# Tuning a nanobody against a head decoration protein

Our target was a head decoration protein from Pseudomonadaceae.

Target sequence: MSIVNEPTDDWITGSHPYNTALGTLASGTNVAARVPLGQVSATGKFVPWDPAAEDGSQVAVRLSLYPVEAGAGDAEAQMITGGSFNPDLVAWPAGTTSAQKLAAFAGTPIVLQKPV

Starting nanobody, numbered sequentially along the chain: QVQLVESGGGLVQPGRSLRLSCAASGYTISHYSNAWYRQAPGKQRELVASIWRSGSTNYADSVKGRFTISRDNGKNTVYLQMNSLKPEDTAVYYCNVNGGMYWGQGTQVTVSS

Predicted structure:
Amino acid sequence: MSIVNEPTDDWITGSHPYNTALGTLASGTNVAARVPLGQVSATGKFVPWDPAAEDGSQVAVRLSLYPVEAGAGDAEAQMITGGSFNPDLVAWPAGTTSAQKLAAFAGTPIVLQKPV
Amino acid sequence: QVQLVESGGGLVQPGRSLRLSCAASGYTISHYSNAWYRQAPGKQRELVASIWRSGSTNYADSVKGRFTISRDNGKNTVYLQMNSLKPEDTAVYYCNVNGGMYWGQGTQVTVSS
């Protein structure tokens, strides 16, 4: 089903379906939709991407699909693992540079491109 | 419920200092990126400073060296220390979580003689 009433610069920018997989959002976080997520190497759990981290979460590997509340404990959620999306609608951490945005998902099945 | 309450704004003379506070409830500030934005009348909202989950900080060029973002995890509060204030810093200042997920109501800062 196509997205009804979305403008031409909407979220999905490719013609193929996006992919999802279940993942654990680590306790102590709540995230909005479209948040870049990194994976903590020691636990395998996901947290908001932080390119200055040193625990594995400095690499953006997923996007949140919908808001997830893990404030009181770990939460299982479906997360975007692949697809084509509008970089202008990603919920980047404040202060993310253009270069960081361009490189954030490099080597992953997630592609960031503006609508044609 | 998540709430962000800004305080510490006011009217000050150029060259003086203010410290803004953003008291958070309903979440733990150290688990998120936090930011201060400002909006002057007739202008777009602009990023002033951010502090990431790791503790790394970023500043707009116009405030670098004058403003400092910090947080006190024990008080669940984010701060913006504003030194050497200029008339150009006049704006409503907003604190923010996770790139726009949550916003405070804003606090007015006015710098004039």
């Amino acid at each position: 089903m196509s997205i009804v009433n979305e403008p031409t610069d909407d979220w999905i920018t490719g013609s193929h379906p996006y992919n999802t997989a279940l993942g654990t959002l680590a306790s102590g976080t709540n995230v909005a939709a479209r948040v870049p997520l990194g994976q903590v190497s020691a636990t395998g759990k996901f947290v908001p991407w932080d390119p200055a981290a040193e625990d594995g979460s400095q690499v953006a590997v997923r996007l949140s699909l919908y808001p997830v509340e893990a404030g009181a404990g770990d939460a299982e959620a479906q997360m975007i693992t692949g697809g084509s999306f509008n970089p202008d609608l990603v919920a980047w951490p404040a202060g993310t540079t253009s270069a960081q945005k361009l490189a954030a998902f490099a080597g992953t099945p997630i592609v960031l491109q503006k609508p044609v | 419920q998540v709430q962000l309450v800004e305080s510490g704004g006011g009217l000050v003379q150029p060259g003086r200092s203010l410290r803004l506070s953003c008291a958070a409830s309903g979440y733990t500030i150290s688990h998120y990126s936090n930011a201060w934005y400002r909006q002057a009348p007739g202008k777009q909202r602009e990023l002033v400073a951010s502090i990431w989950r790791s503790g790394s900080t970023n500043y707009a060029d116009s405030v670098k060296g004058r403003f400092t973002i910090s947080r006190d995890n024990g008080k669940n509060t984010v701060y913006l220390q504003m030194n050497s204030l200029k008339p150009e810093d006049t704006a409503v200042y907003y604190c923010n979580v996770n790139g726009g997920m949550y916003w405070g109501q804003g606090t007015q800062v006015t710098v004039s003689s």

Every structure and binding outcome here was computed, and none was measured.

## Ser50 to Ile and Asn58 to Ser

We began in the nanobody's CDR2, where Ser50 hydrogen-bonded to the target's Ala94 backbone and Asn58 grazed its Gly95. Replacing both was predicted to diminish binding, so we kept the starting design. The mutant had no reliable bound structure, possibly because isoleucine lacks serine's hydroxyl.

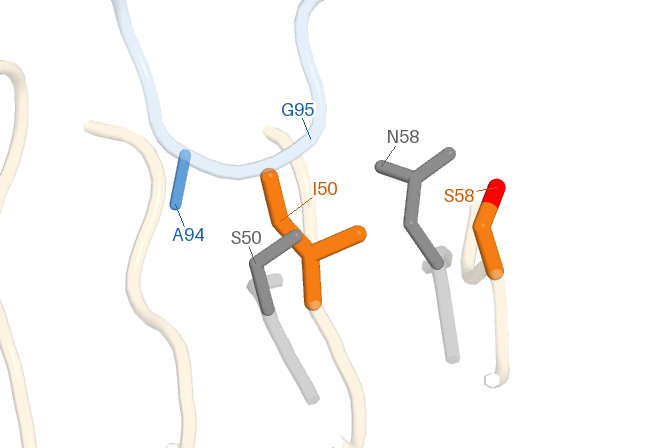
Ser50 to Ile and Asn58 to Ser near Ala94 and Gly95, with old side chains gray, new ones orange and target residues blue. The close-ups each come from a single predicted structure, whose polar contacts are dashed; the text goes by what most predictions agree on, which may be fewer bonds.

## Trp52 to Glu and Met101 to Thr

Trp52 lay against the target's Asp50, Pro51 and Ala52 and bonded to its Ala94 backbone, while Met101, in CDR3, covered target residues Asn30 to Ala32. The result was a large predicted loss, with no convincing placement. Glutamate probably suited this site poorly, trading a broad ring for negative charge near the target's Asp50.

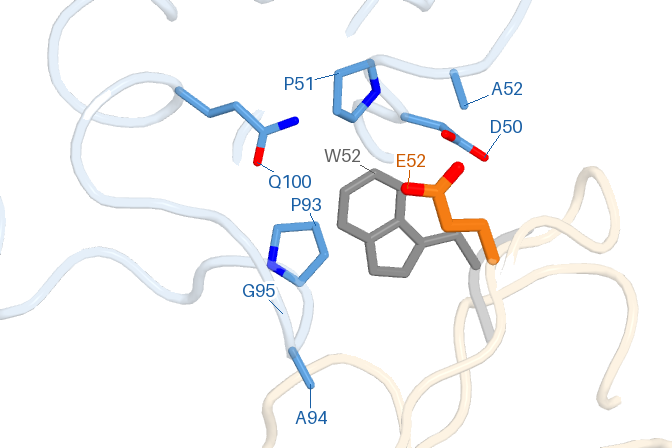
Trp52 to Glu, overlaid on the earlier pose, near target Asp50, Pro51 and Ala94.

## Ser33 to Thr and Arg53 to Tyr

Ser33, in CDR1, brushed the target's Pro93 and Ala94. Arg53 leaned on target Val47 and hydrogen-bonded to Pro48, Asp50 and Ser57. This mutant was predicted to diminish binding sharply, and its position was uncertain. Tyrosine likely could not reproduce arginine's far-reaching polar network.

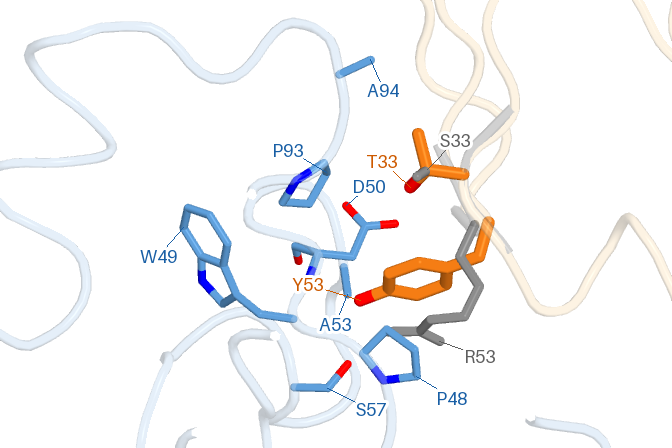
Arg53 to Tyr and Ser33 to Thr, overlaid on the earlier pose, near target Asp50, Ser57 and Pro93.

## Tyr32 to Trp and Gly99 to Ala

Tyr32, in CDR1, touched the target's Thr29 and bonded to its Asn30 backbone; Gly99, in CDR3, skimmed target Trp92 and Ala94. The pair brought a predicted gain and became the best design so far.

Trp32 now spanned the target's Thr29 and Pro48, and Ala99 met its Ala91. Added nonpolar packing apparently outweighed losing the Asn30 bond and the contact between framework Tyr37 and target Ala94, although we could not divide the credit.

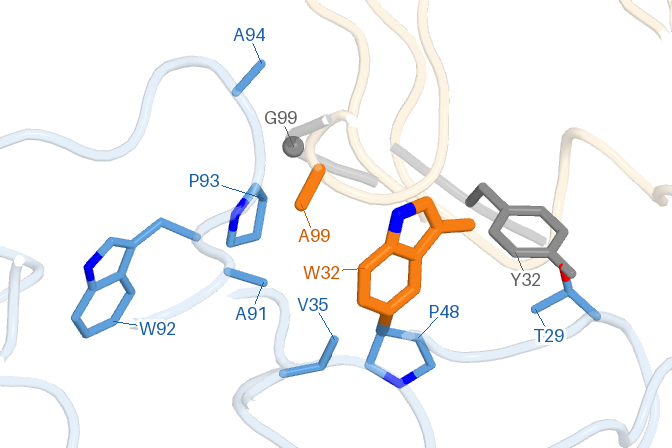
Tyr32 to Trp and Gly99 to Ala among target Thr29, Pro48 and Ala91.

## Tyr27 to Leu and His31 to Thr

Staying in CDR1, Tyr27 rested on the target's Thr29, while His31 touched its Gly28 and bonded to its Ser27 backbone. These replacements were predicted to diminish binding and were set aside. Thr31 bonded to the Gly28 backbone instead, but Leu27 made no lasting contact, which may have been the cost in this setting.

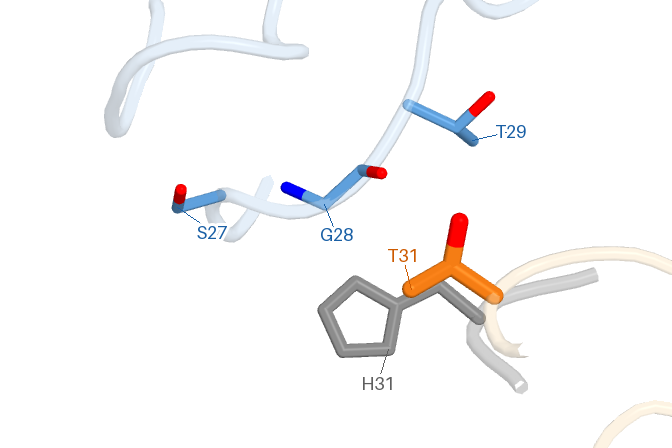
His31 to Thr beside target Ser27, Gly28 and Thr29.

## Ser30 to Glu and Trp52 to Tyr

Ser30 had no stable partner, whereas Trp52 now covered the target's Asp50, Pro51, Pro93 and Thr96 and bonded to its Ala94 backbone. We saw a predicted loss. Glu30 found no partner either. Tyr52 bonded to target Gln100 but gave up Thr96 and Ala94, suggesting that tryptophan's larger ring and NH fitted better.

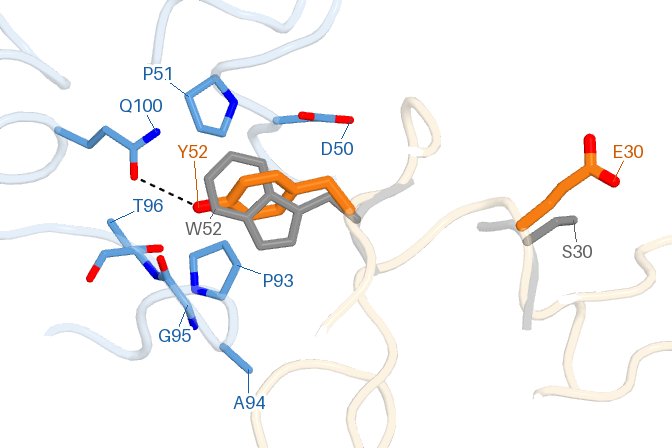
Trp52 to Tyr and Ser30 to Glu, with target Ala94, Thr96 and Gln100.

## His31 to Tyr and Asn58 to Glu

His31 was bonded to the target's Ser27 backbone, and Asn58 lightly touched its Ala94 and Gly95. Together, the replacements were predicted to diminish binding. Tyr31 lay against target Gly28 and Thr29 without a hydrogen bond, and Glu58 only grazed Gly95. The nanobody's Trp52 also lost its Ala94 bond, so weakened backbone recognition was a plausible cause.

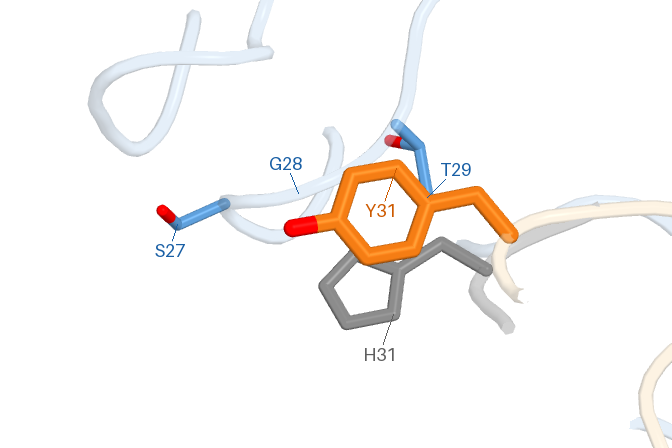
His31 to Tyr near target Ser27, Gly28 and Thr29.

## Tyr27 to Pro and Tyr102 to Phe

Tyr27 sat against the target's Thr29, and Tyr102, in CDR3, hydrogen-bonded to its Asn30. Here the predicted loss was large. Pro27 hardly reached Thr29, Phe102 lacked the hydroxyl needed for Asn30, and Trp52 again lost its bond to target Ala94. Proline may also have distorted CDR1.

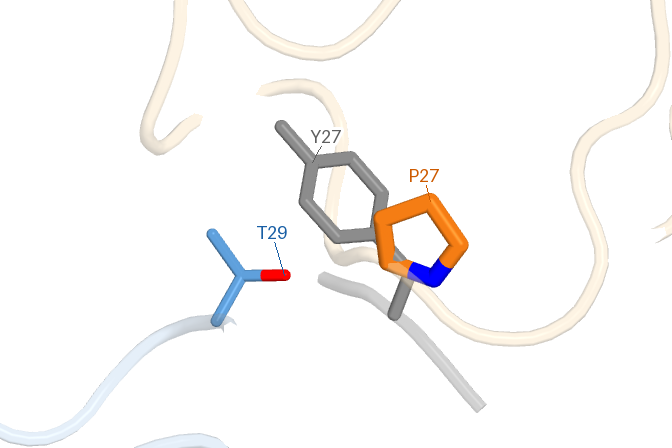
Tyr27 to Pro beside target Thr29.

## Arg53 to Pro and Asn98 to Lys

Arg53's network now included a salt bridge with the target's Asp55, while Asn98, in CDR3, bonded to its Asn30 backbone. The mutant was predicted to diminish binding severely and yielded no trustworthy complex. Proline offers neither a positive charge nor a backbone NH, so it probably dismantled that network, though Lys98 may have contributed.

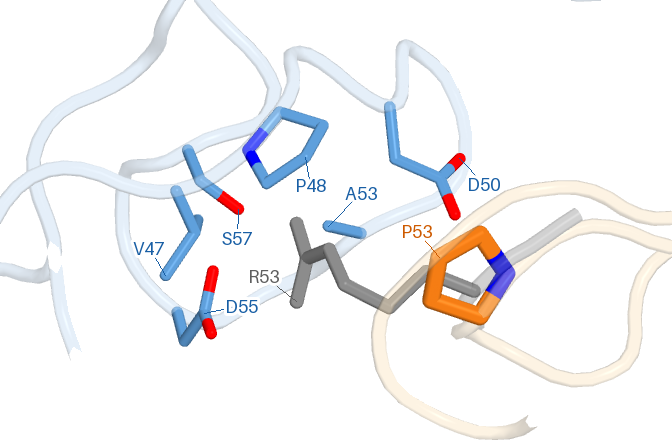
Arg53 to Pro, overlaid on the earlier pose, near target Asp50, Asp55 and Ser57.

## His31 to Ile and Ala99 to Pro

His31 contacted the target's Ser27 and Gly28, and Ala99 its Ala91. Predicted binding was essentially unchanged, and the best design so far stayed in place. Ile31 kept the Gly28 contact without a hydrogen bond, while Pro99 reached target Val35 as well as Ala91. Extra packing may have offset the missing bond.

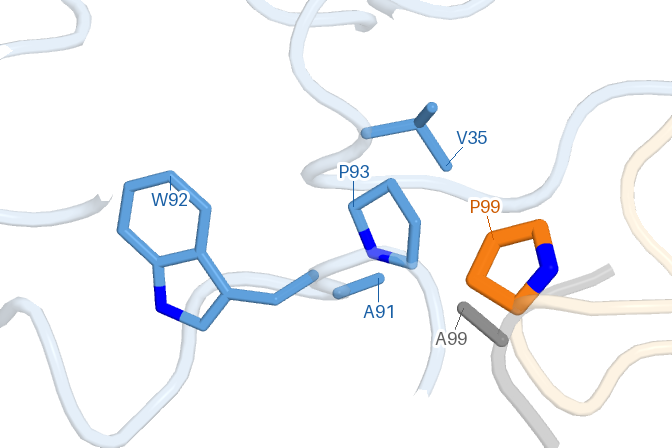
Ala99 to Pro near target Val35 and Ala91.

## Trp32 to Tyr and Trp52 to Tyr

Trp32 bridged the target's Thr29 and Pro48; Trp52 lay between its Pro51 and Pro93, bonded to Ala94. Shrinking both rings gave a predicted loss. Tyr32 touched target Val31 and Pro48, and Tyr52 bonded to the Gly95 backbone. Both mutants carrying Tyr52 had thus lost the Ala94 bond, hinting that it mattered.

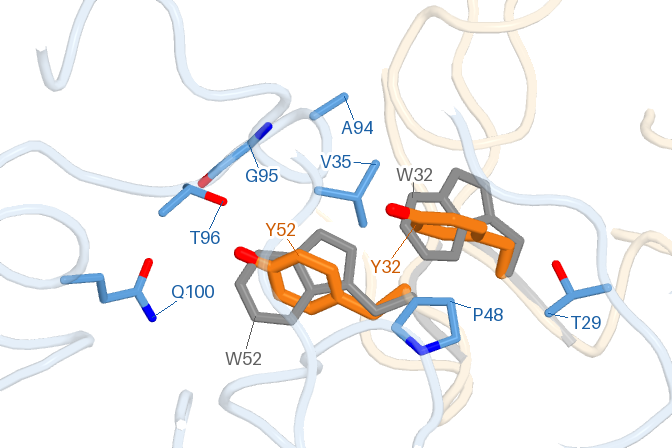
Trp52 to Tyr and Trp32 to Tyr, with target Pro48, Ala94 and Gly95.

## Tyr27 to Phe and Ser54 to Ala

Tyr27 touched the target's Thr29, and Ser54, in CDR2, held its Asp50 through both backbone and side chain. Removing the hydroxyls was predicted to diminish binding greatly.

Phe27 lost steady contact, and Ala54 held Asp50 by backbone alone, despite touching target Ala52 and Ala53. The nanobody's His31, Trp52 and Arg53 each shed an interaction too, suggesting that Ser54's hydroxyl helped seat the wider interface.

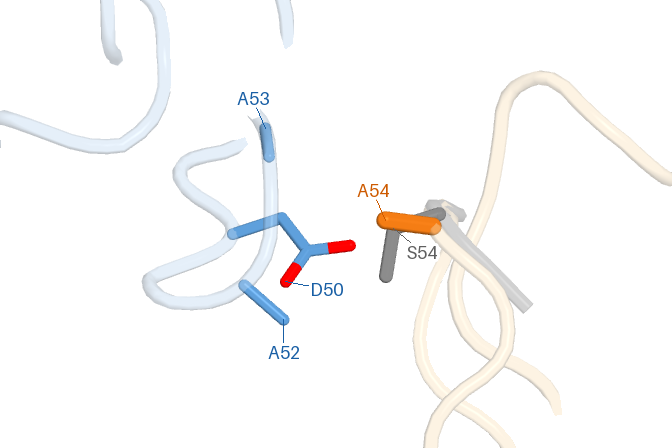
Ser54 to Ala beside target Asp50, Ala52 and Ala53.

## Ser33 to Asp and Ser56 to Asp

Ser33 only brushed the target's Pro93, as Ser56, in CDR2, did its Ala52. The two aspartates were predicted to boost binding, making this the best design so far.

Asp33 settled against Pro93 and hydrogen-bonded to the target's Ala94 backbone, while Asp56 and Trp52 both met its Ala52. Neither aspartate formed a salt bridge, so slightly longer reach and a new backbone bond seemed the likelier explanation.

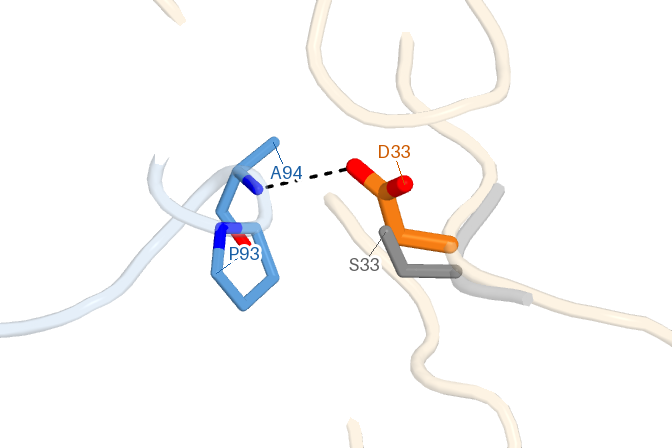
Ser33 to Asp beside target Pro93 and Ala94.

## Asp33 to Leu and Ser54 to Glu

Asp33 was bonded to the target's Ala94 backbone, and Ser54 to its Asp50. A large predicted loss followed, with no dependable bound arrangement. Leucine's side chain cannot hydrogen-bond, and glutamate would put negative charge beside the target's Asp50; either could have been responsible.

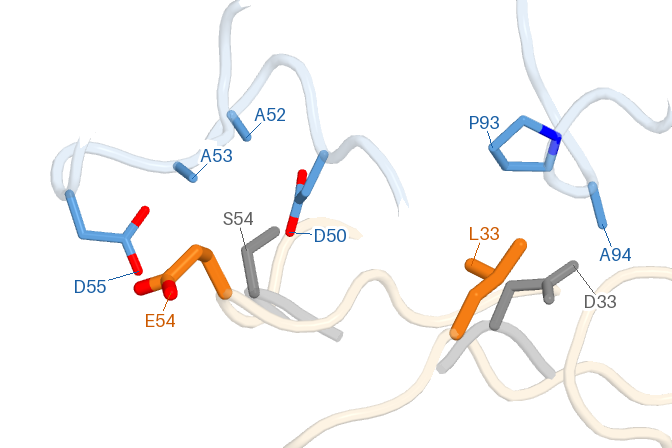
Ser54 to Glu and Asp33 to Leu near target Asp50, Asp55 and Ala94.

## Tyr27 to Leu and His31 to Thr, with Asp33 and Asp56 present

By now, Tyr27 had no persistent target contact, and His31 bonded to the target's Gly28 backbone. This time the pair produced a predicted gain and became the best design so far.

Thr31 kept that bond and added packing on target Thr29, while Leu27 made no steady contact. Presumably tyrosine had become cheap to give up once it no longer touched the target. The same replacements could therefore fare differently in different backgrounds.

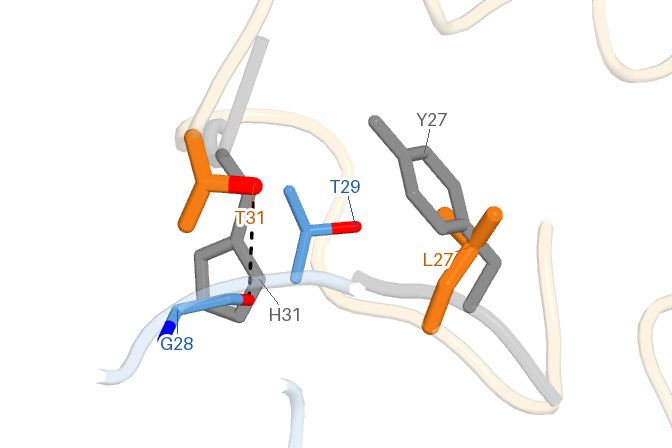
His31 to Thr and Tyr27 to Leu near target Gly28 and Thr29.

## Trp32 to Leu and Ser50 to Arg

Trp32 now covered the target's Thr29, Val31, Val35 and Pro48, and Ser50 still bonded to its Ala94 backbone. These replacements were predicted to diminish binding heavily, leaving no credible placement. Leucine probably underfilled the broad patch, while arginine may have crowded serine's close approach.

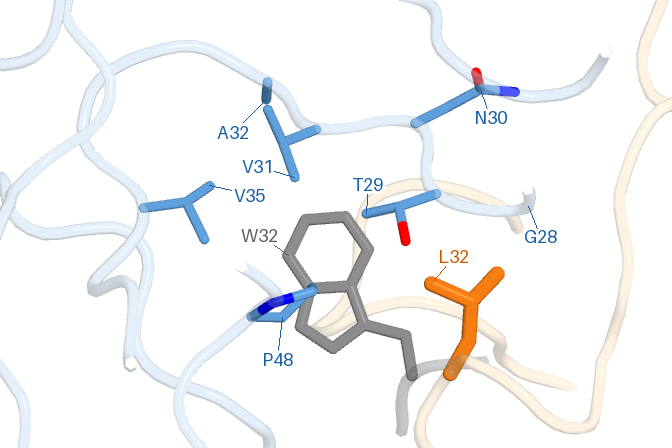
Trp32 to Leu among target Thr29, Val31, Val35 and Pro48.

## Ser54 to Asp and Ala99 to Ile

Ser54 gripped the target's Asp50, and Ala99 rested on its Ala91. The predicted loss was again large, and the mutant could not be positioned reliably. Aspartate would likely repel Asp50, and branched isoleucine may have been too bulky where alanine and proline had fitted.

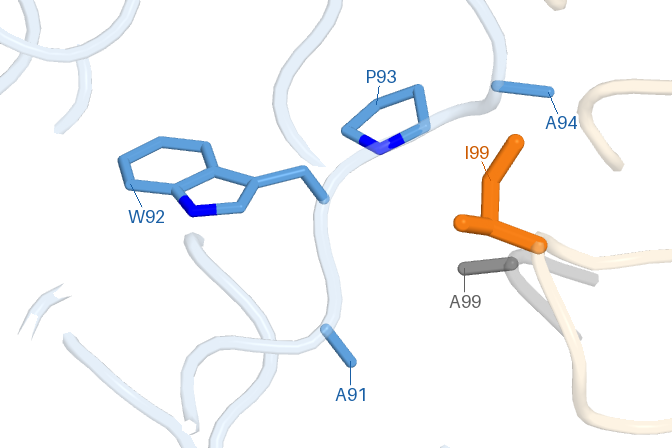
Ala99 to Ile, overlaid on the earlier pose, near target Ala91, Trp92 and Pro93.

## Asp33 to Tyr and Ser50 to Gly

Asp33 and Ser50 both hydrogen-bonded to the target's Ala94 backbone. Replacing them was predicted to diminish binding.

Tyr33 spread over target Pro93 to Gly95 and bonded to Gly95, and the nanobody's Thr28 and Trp32 gained contacts. But Gly50 had no steady partner, Trp52 lost target Ala52 and Ala94, and Asn58 lost Gly95. The new contacts apparently could not compensate for releasing Ala94.

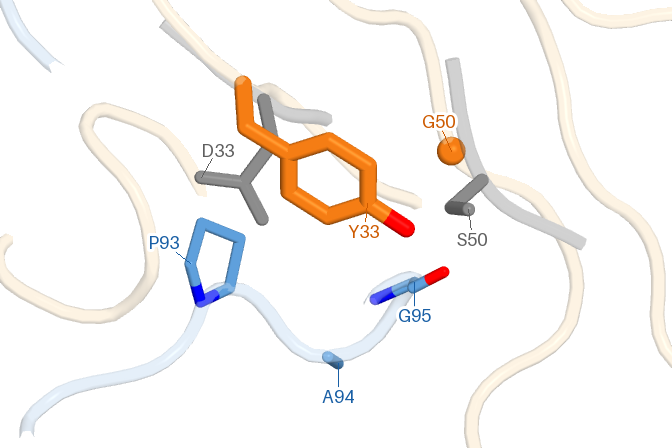
Asp33 to Tyr and Ser50 to Gly beside target Pro93, Ala94 and Gly95.

## What this target wants from a binder

The best design overall carried Tyr27 to Leu, His31 to Thr, Tyr32 to Trp, Ser33 to Asp, Ser56 to Asp and Gly99 to Ala. It showed a large predicted gain over the start, with a confidently modelled interface.

Final sequence: QVQLVESGGGLVQPGRSLRLSCAASGLTISTWDNAWYRQAPGKQRELVASIWRSGDTNYADSVKGRFTISRDNGKNTVYLQMNSLKPEDTAVYYCNVNAGMYWGQGTQVTVSS

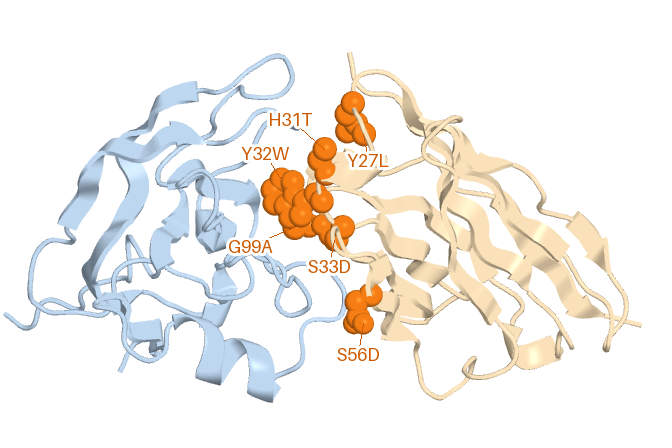
The final complex, with the target pale blue, the nanobody pale orange and side chains differing from the start as orange spheres.

The predictions favored hydrogen bonds to the target's Ala94 backbone from the nanobody's Asp33, Ser50 and Trp52. Around the target's acidic Asp50 and Asp55, they favored a long, positive Arg53 and the small hydroxyl of Ser54. Broad tryptophan rings suited nanobody positions 32 and 52, against target Val35 and Pro48 and against Pro51 and Pro93, respectively. Compact side chains completed the fit, with Thr31 on target Gly28, Asp56 on Ala52 and Ala99 on Ala91.

The predictions argued against smaller side chains in place of either tryptophan, acids facing the target's Asp50, branched bulk at nanobody position 99, and giving up Ser50, Arg53 or Ser54. Because replacements always came in pairs, each of these preferences remained an inference.